Side-chain replacements in a minibinder against an ankyrin repeat protein

The target is an ankyrin repeat domain-containing protein from a Chloroflexota bacterium. Its site is a largely nonpolar surface of helices and adjoining loops, with a few charged side chains.

Target sequence: MIQQLADDAMAGDAETVRRLLASLMLASDYTNEGWTALHPAVANGRVETARMLLRAGAAADARTGDAGSEQRRNKTPLALLAVEDRTGEGGTPVSPEVDSAMRALLREYGAS

Starting binder, 75 residues: SREEKAQALEALKAAVEAIKSDNPDVKEAAEETVELIDELIDIVMAGGPGALMKFMDQAEKVLSAYEEFMRLYSQ

Predicted starting complex, target first:
């Protein structure tokens, strides 16, 4: 698989490179508090990163685990958008445009 | 593993390096893309707190640079 992806990158296929990078994010063990890679991408308003992850097979409705603050436990990516301190470290609220785009993206891949 | 991720990124870097051009703009874009991939490999090998977010930030830069490189090469 790695060799096939490299061969495809030599052919100039940007989608293959995008899939490679997303696959590397998904392969990482980010299970601190049961988060998938999609959760921090959504919580931080990273719409294009979330799109890459979803196209690579991220589960749009995956839930965080039972550890951590109640407001961030057992949350889908959509539910995290409603949390005021969704990252657990404070932060700048996403713009209405980013919020709307993220919700539309998640719903496109089956989230509710 | 970190090693498998680094190996995949080294292969991507080698693929960019294998594309030759006498066009200075293409050469510059290739060099920038390679530098960004090297930084991404460093993030993977270092690990540690915030590695995922650092990876995400750097991966966006790599992808943007790769797309510009291929756009210029294909002109």

Every structure here is computed, and every verdict on binding comes from a predicted interface, not a measurement.

Binder helix 1 lies against target A9, M10, V17, L20 and L24. Helix 3 covers target L21, M25, A37 and A41 and forms salt bridges to R18 and R46. Each mutant is made from, and compared with, the best design so far, called the template.

1. With Y66I and E67L, computed binding goes down sharply. In helix 3 of the template, Y66 rests on target A14 and V17 and hydrogen-bonds to the A9 backbone, while E67 pairs with target R18. Aliphatic side chains can make neither polar interaction, a plausible cause, although the mutant cannot be placed reliably on the target.

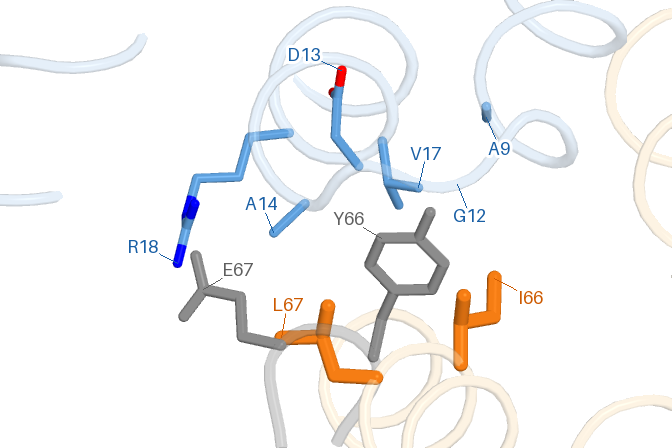
Y66I and E67L near target A9, A14, V17 and R18, with old side chains gray, new ones orange and target residues blue. Each close-up shows one of several predicted models, with close polar atoms joined by dashes; the text goes by what most predictions agree on, which may be fewer bonds.

2. A15L, in helix 1, underperforms in silico. The small alanine fits against target A9 and M10. Leucine may be too bulky there, but the modelled complex is too uncertain to confirm this.

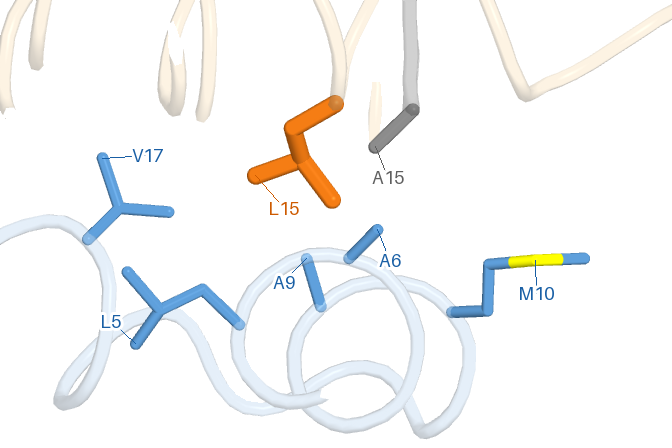
A15L beside target A6, A9 and M10.

3. L52M with M56Q outperforms the starting design in silico and becomes the template. In helix 3, the flexible methionine at 52 keeps leucine's contacts with target Y30 and A37 and also reaches M25. Q56 still lies against target M25, A41 and T49, and its amide adds hydrogen bonds to the backbone of A37 and A41. Either replacement could account for the gain.

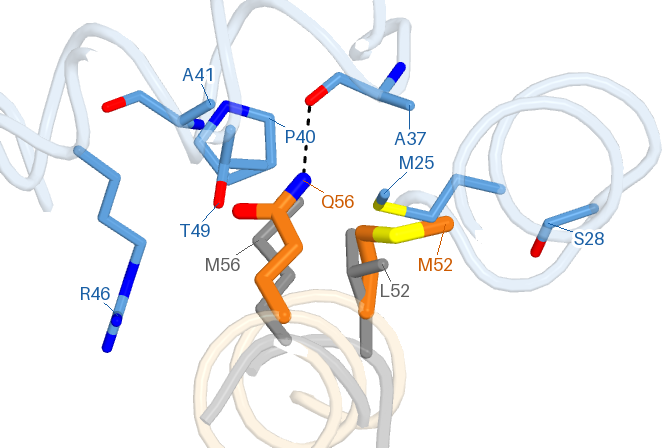
M56Q and L52M with target M25, A37, A41 and T49.

4. Computed binding goes down with M52Q alone. The side chain leaves target M25, Y30 and A37 and rests only on P40. The polar amide apparently gives up nonpolar contact without earning a hydrogen bond in this setting.

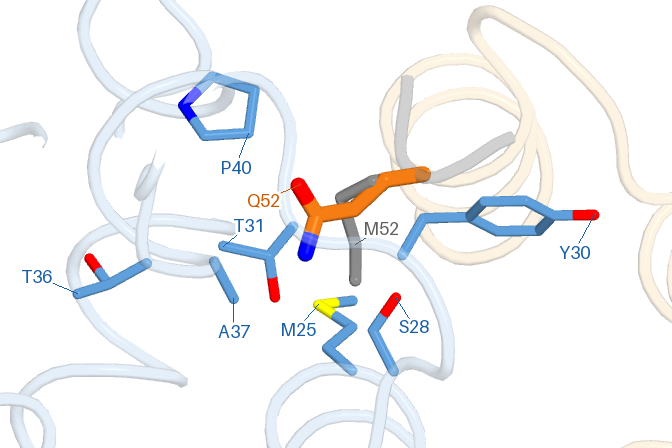
M52Q among target M25, Y30, A37 and P40.

5. The mutant combining V44A, Q56F, L63V and M70I underperforms by a wide margin in silico. Phenylalanine keeps the neighbours of Q56 but cannot hydrogen-bond to the target backbone, and the shorter V63 loses target V17. Binder M52 also shifts from target M25 and A37 toward P40. I70 still meets target G12, and position 44 has no lasting contact, so suspicion falls mainly on 56 and 63.

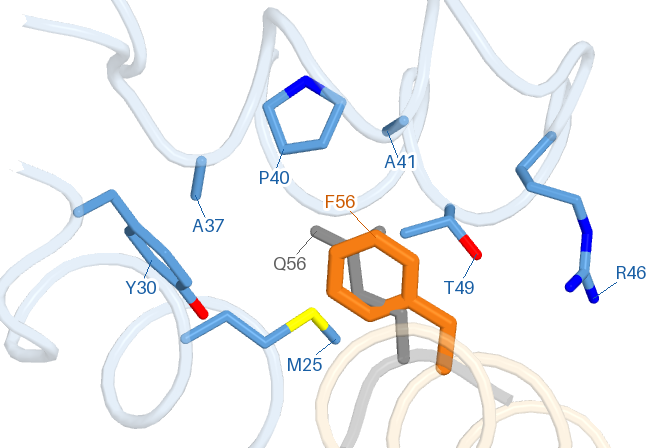
Q56F facing target M25, A37, A41 and T49.

6. Together, M52L, F55M, Q56M and D57A send computed binding down. Positions 52 and 55 keep their partners, but M56 lacks glutamine's hydrogen bonds, A57 cannot form the salt bridge to target R46, and binder L63 slips off target V17. The lost polar interactions may matter, though none is tested separately.

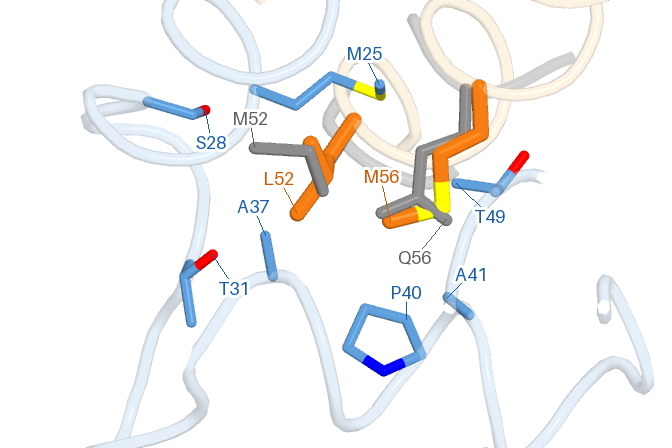
Q56M and M52L near target M25, A37, P40 and A41.

7. A mutant carrying L12F, N23D, M52L and Q56M underperforms in silico. F12 meets target V17 and L20 as leucine does, and loop position 23 makes no stable contact. The other replacements undo mutant 3, removing the hydrogen bonds at 56 and the contact of 52 with target Y30, which is the simplest explanation.

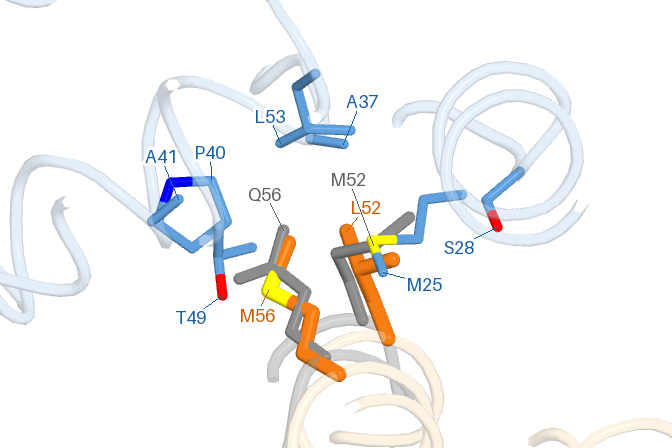
Q56M and M52L with target M25, A37, A41 and T49.

8. Computed binding falls with L63Q and M70Y, both in helix 3. Q63 gains hydrogen bonds to the backbone of target A14 and R18 but loses V17, while position 70 moves from target G12 to D13. New hydrogen bonds need not pay for lost nonpolar contact, since an amide must shed water to form them.

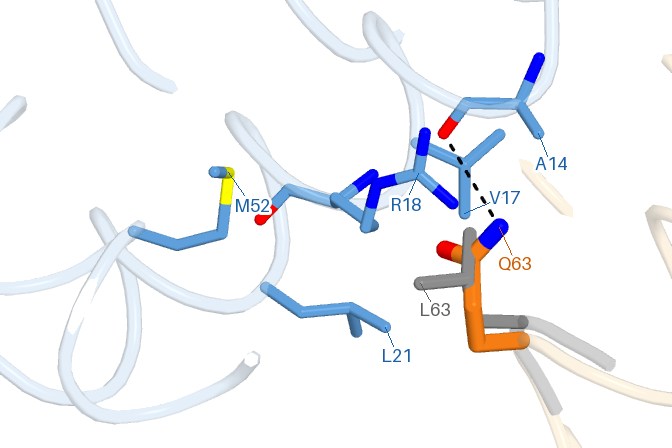
L63Q beside target A14, V17 and R18.

9. K5R paired with M52L underperforms in silico. In helix 1, arginine keeps target L24 and adds both contact and a hydrogen bond with Y30. L52, however, trades target M25 for P40. That trade may outweigh the new interaction, or arginine may carry its own cost.

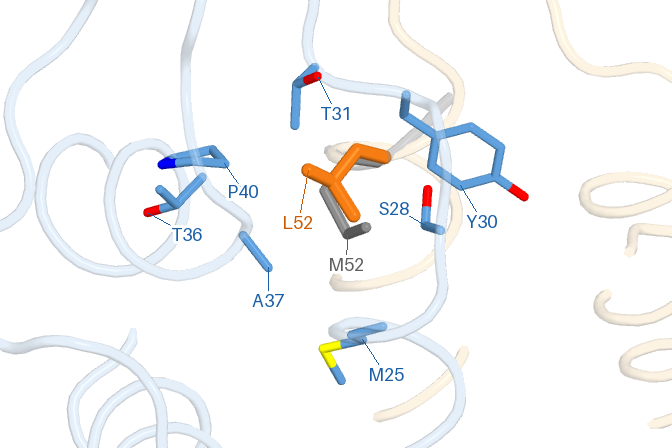
M52L among target M25, Y30, A37 and P40.

10. L12A and F55Y bring computed binding down steeply. Binder L12 covers target V17 and L20, whereas alanine only grazes L20. Y55 keeps target M25 and hydrogen-bonds to the L21 backbone, but loses L24. Both replacements thin the hydrophobic middle of the interface, which probably explains the large drop.

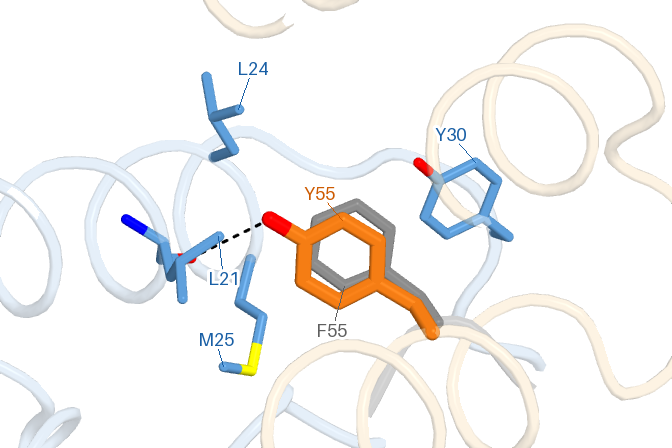
F55Y against target L21, L24 and M25.

11. The M52V and M53T mutant underperforms in silico. Valine gives up target M25, Y30 and A37 and merely brushes S28 and P40. Threonine only skims target P40 and N44, where methionine sits against P40. These short, beta-branched residues seem to lack reach, and they also favor helices less.

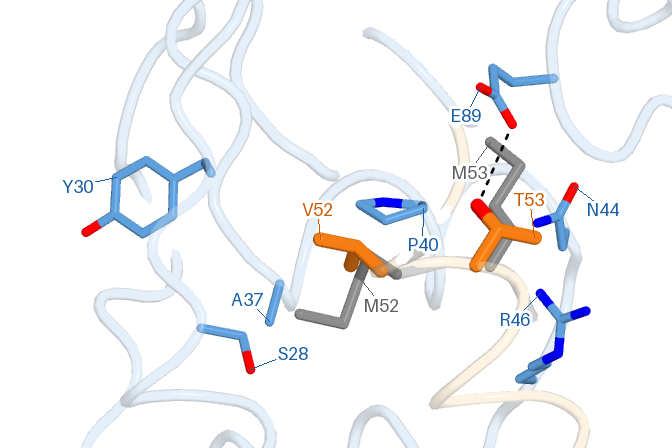
M52V and M53T near target S28, Y30, P40 and N44.

12. When M52V is combined with L63H, computed binding goes far down. V52 touches target Y30 and P40 but not M25 or A37, and the more polar H63 loses target V17. Binder E60 also loses its salt bridge to target R46 while bonding to the T49 backbone, and binder V62 takes over target L21 from A59. These shifts suggest that helix 3 sits differently.

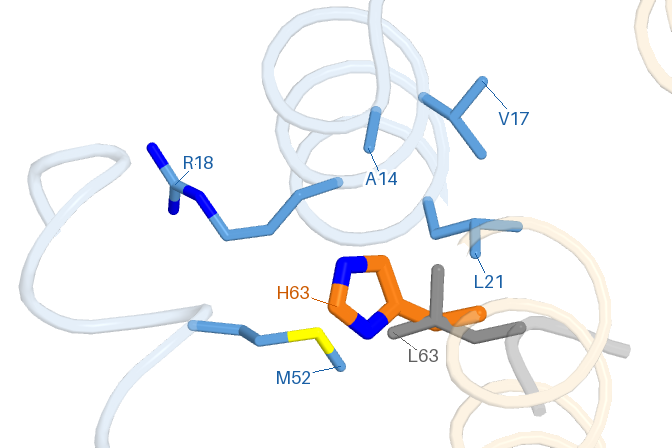
L63H beside target V17, R18 and L21.

13. Computed binding goes up with K5Q, which joins L52M and M56Q in the template. Like lysine, glutamine lies against target L24, but it also hydrogen-bonds to that residue's backbone. The gain belongs to this replacement alone, and plausibly comes from adding a polar interaction while preserving the existing contact.

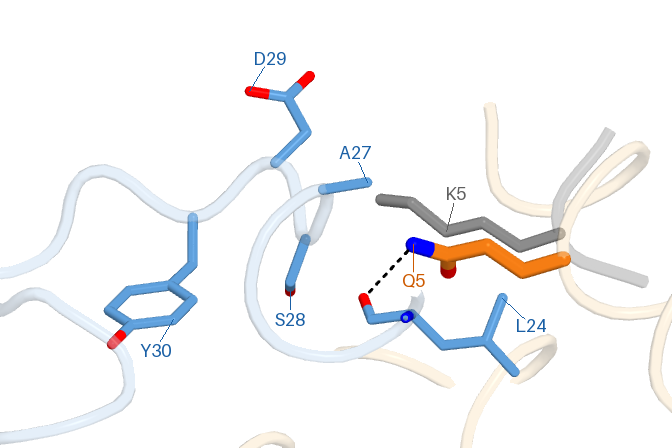
K5Q near target L24, S28 and Y30.

14. T33A with Q56M underperforms the new template in silico. Position 33, in helix 2, has no persistent contact with the target. M56 fills much the same space as glutamine without bonding to the backbone of target A37 and A41. This points to a role for those bonds in this template, although an indirect effect of T33A remains possible.

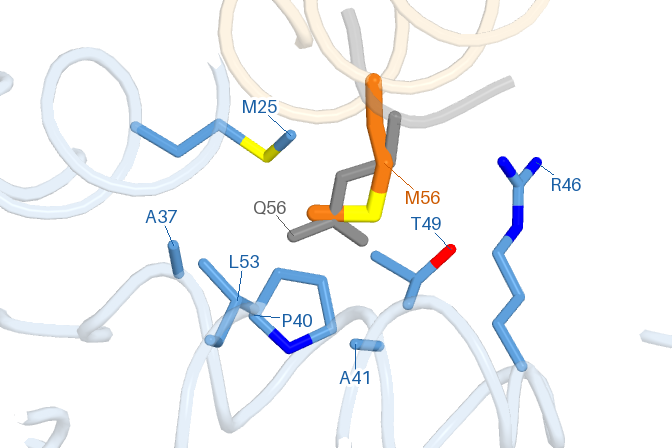
Q56M facing target M25, A37, A41 and T49.

15. M52Q, now in the presence of binder Q5, drives computed binding down sharply. Glutamine abandons target M25 and A37 for Y30 and P40, again without a hydrogen bond in return. The contacts do not explain why the penalty exceeds that of mutant 4.

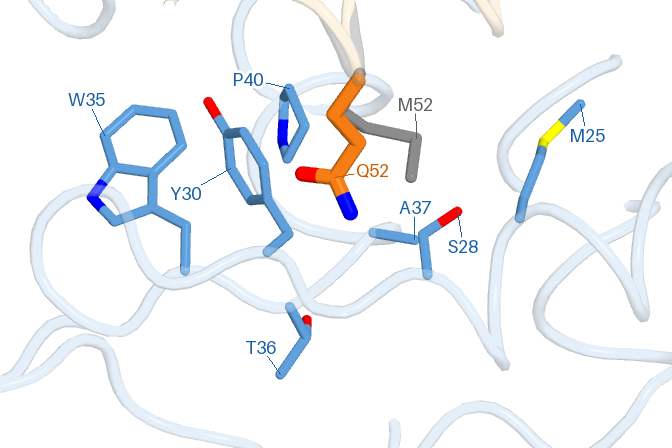
M52Q with target M25, Y30, A37 and P40.

16. The combination of A8K, M52Q, F55L and Q56M outperforms the template in silico and is kept. Where A8 makes only glancing contact, the long lysine side chain lies across target I2, L5 and L20. Q52 now hydrogen-bonds to the backbone of target Y30 and W35. L55 keeps target L24 and exchanges M25 for Y30, while M56 loses its hydrogen bonds but adds target P40. Helix 1 adjusts too: A15 moves from target M10 to A6, binder A18 and I19 take up M10, and target L24 loses both its contact with L9 and its bond to Q5. M52Q and Q56M appear earlier only in losing mutants, so their value probably depends on their neighbours. The smaller L55 may let Q52 reach the backbone, but no single replacement can be credited.

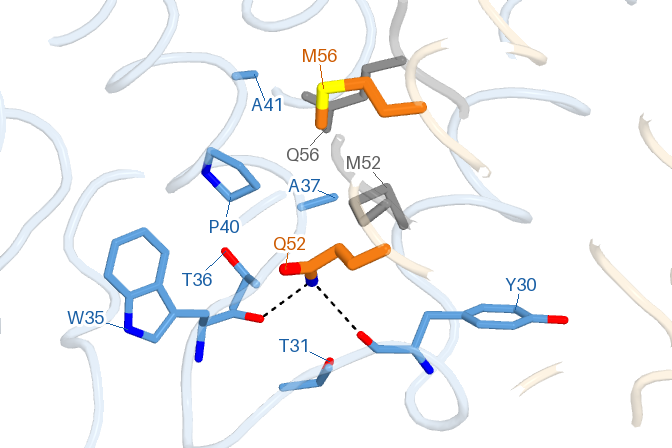
Q56M and M52Q among target Y30, W35, P40 and A41.

Mutant 16 is the best design overall, with predicted binding far above that of the start and a confidently modelled interface. Its net replacements are K5Q, A8K, L52Q and F55L, position 56 having returned to methionine.

Final sequence: SREEQAQKLEALKAAVEAIKSDNPDVKEAAEETVELIDELIDIVMAGGPGAQMKLMDQAEKVLSAYEEFMRLYSQ

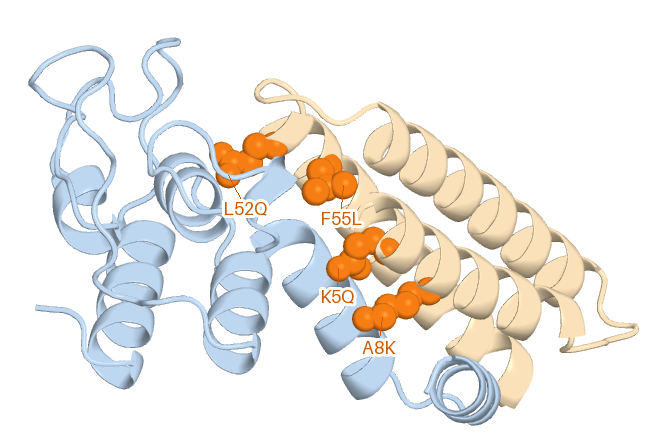
The final complex, with the target pale blue, the binder pale orange and side chains that differ from the start as orange spheres.

The predictions favor a binder that covers target V17, L20, L21, L24 and M25 with nonpolar side chains, here L12, L55, M56, A59, V62 and L63. Around these, the best design keeps acidic D57 and E60 opposite target R46, E67 opposite target R18, and Y66 bonded to the target A9 backbone. On helix 1, the predictions favor glutamine at 5, a small residue at 15 and, at least in combination, lysine at 8.

Binder positions 52 and 56 are best chosen together. Both favored arrangements pair a methionine touching target M25 with a glutamine bonded to target backbone: M52 with Q56, or Q52 with M56 alongside K8 and L55. The predictions disfavor glutamine at 52 when it finds no hydrogen-bond partner. On the less direct evidence of combined replacements, they also argue against short side chains at 12 and 52, polar ones at 63, tyrosine at 55, phenylalanine at 56, and removal of Y66 or the acids facing the target's arginines.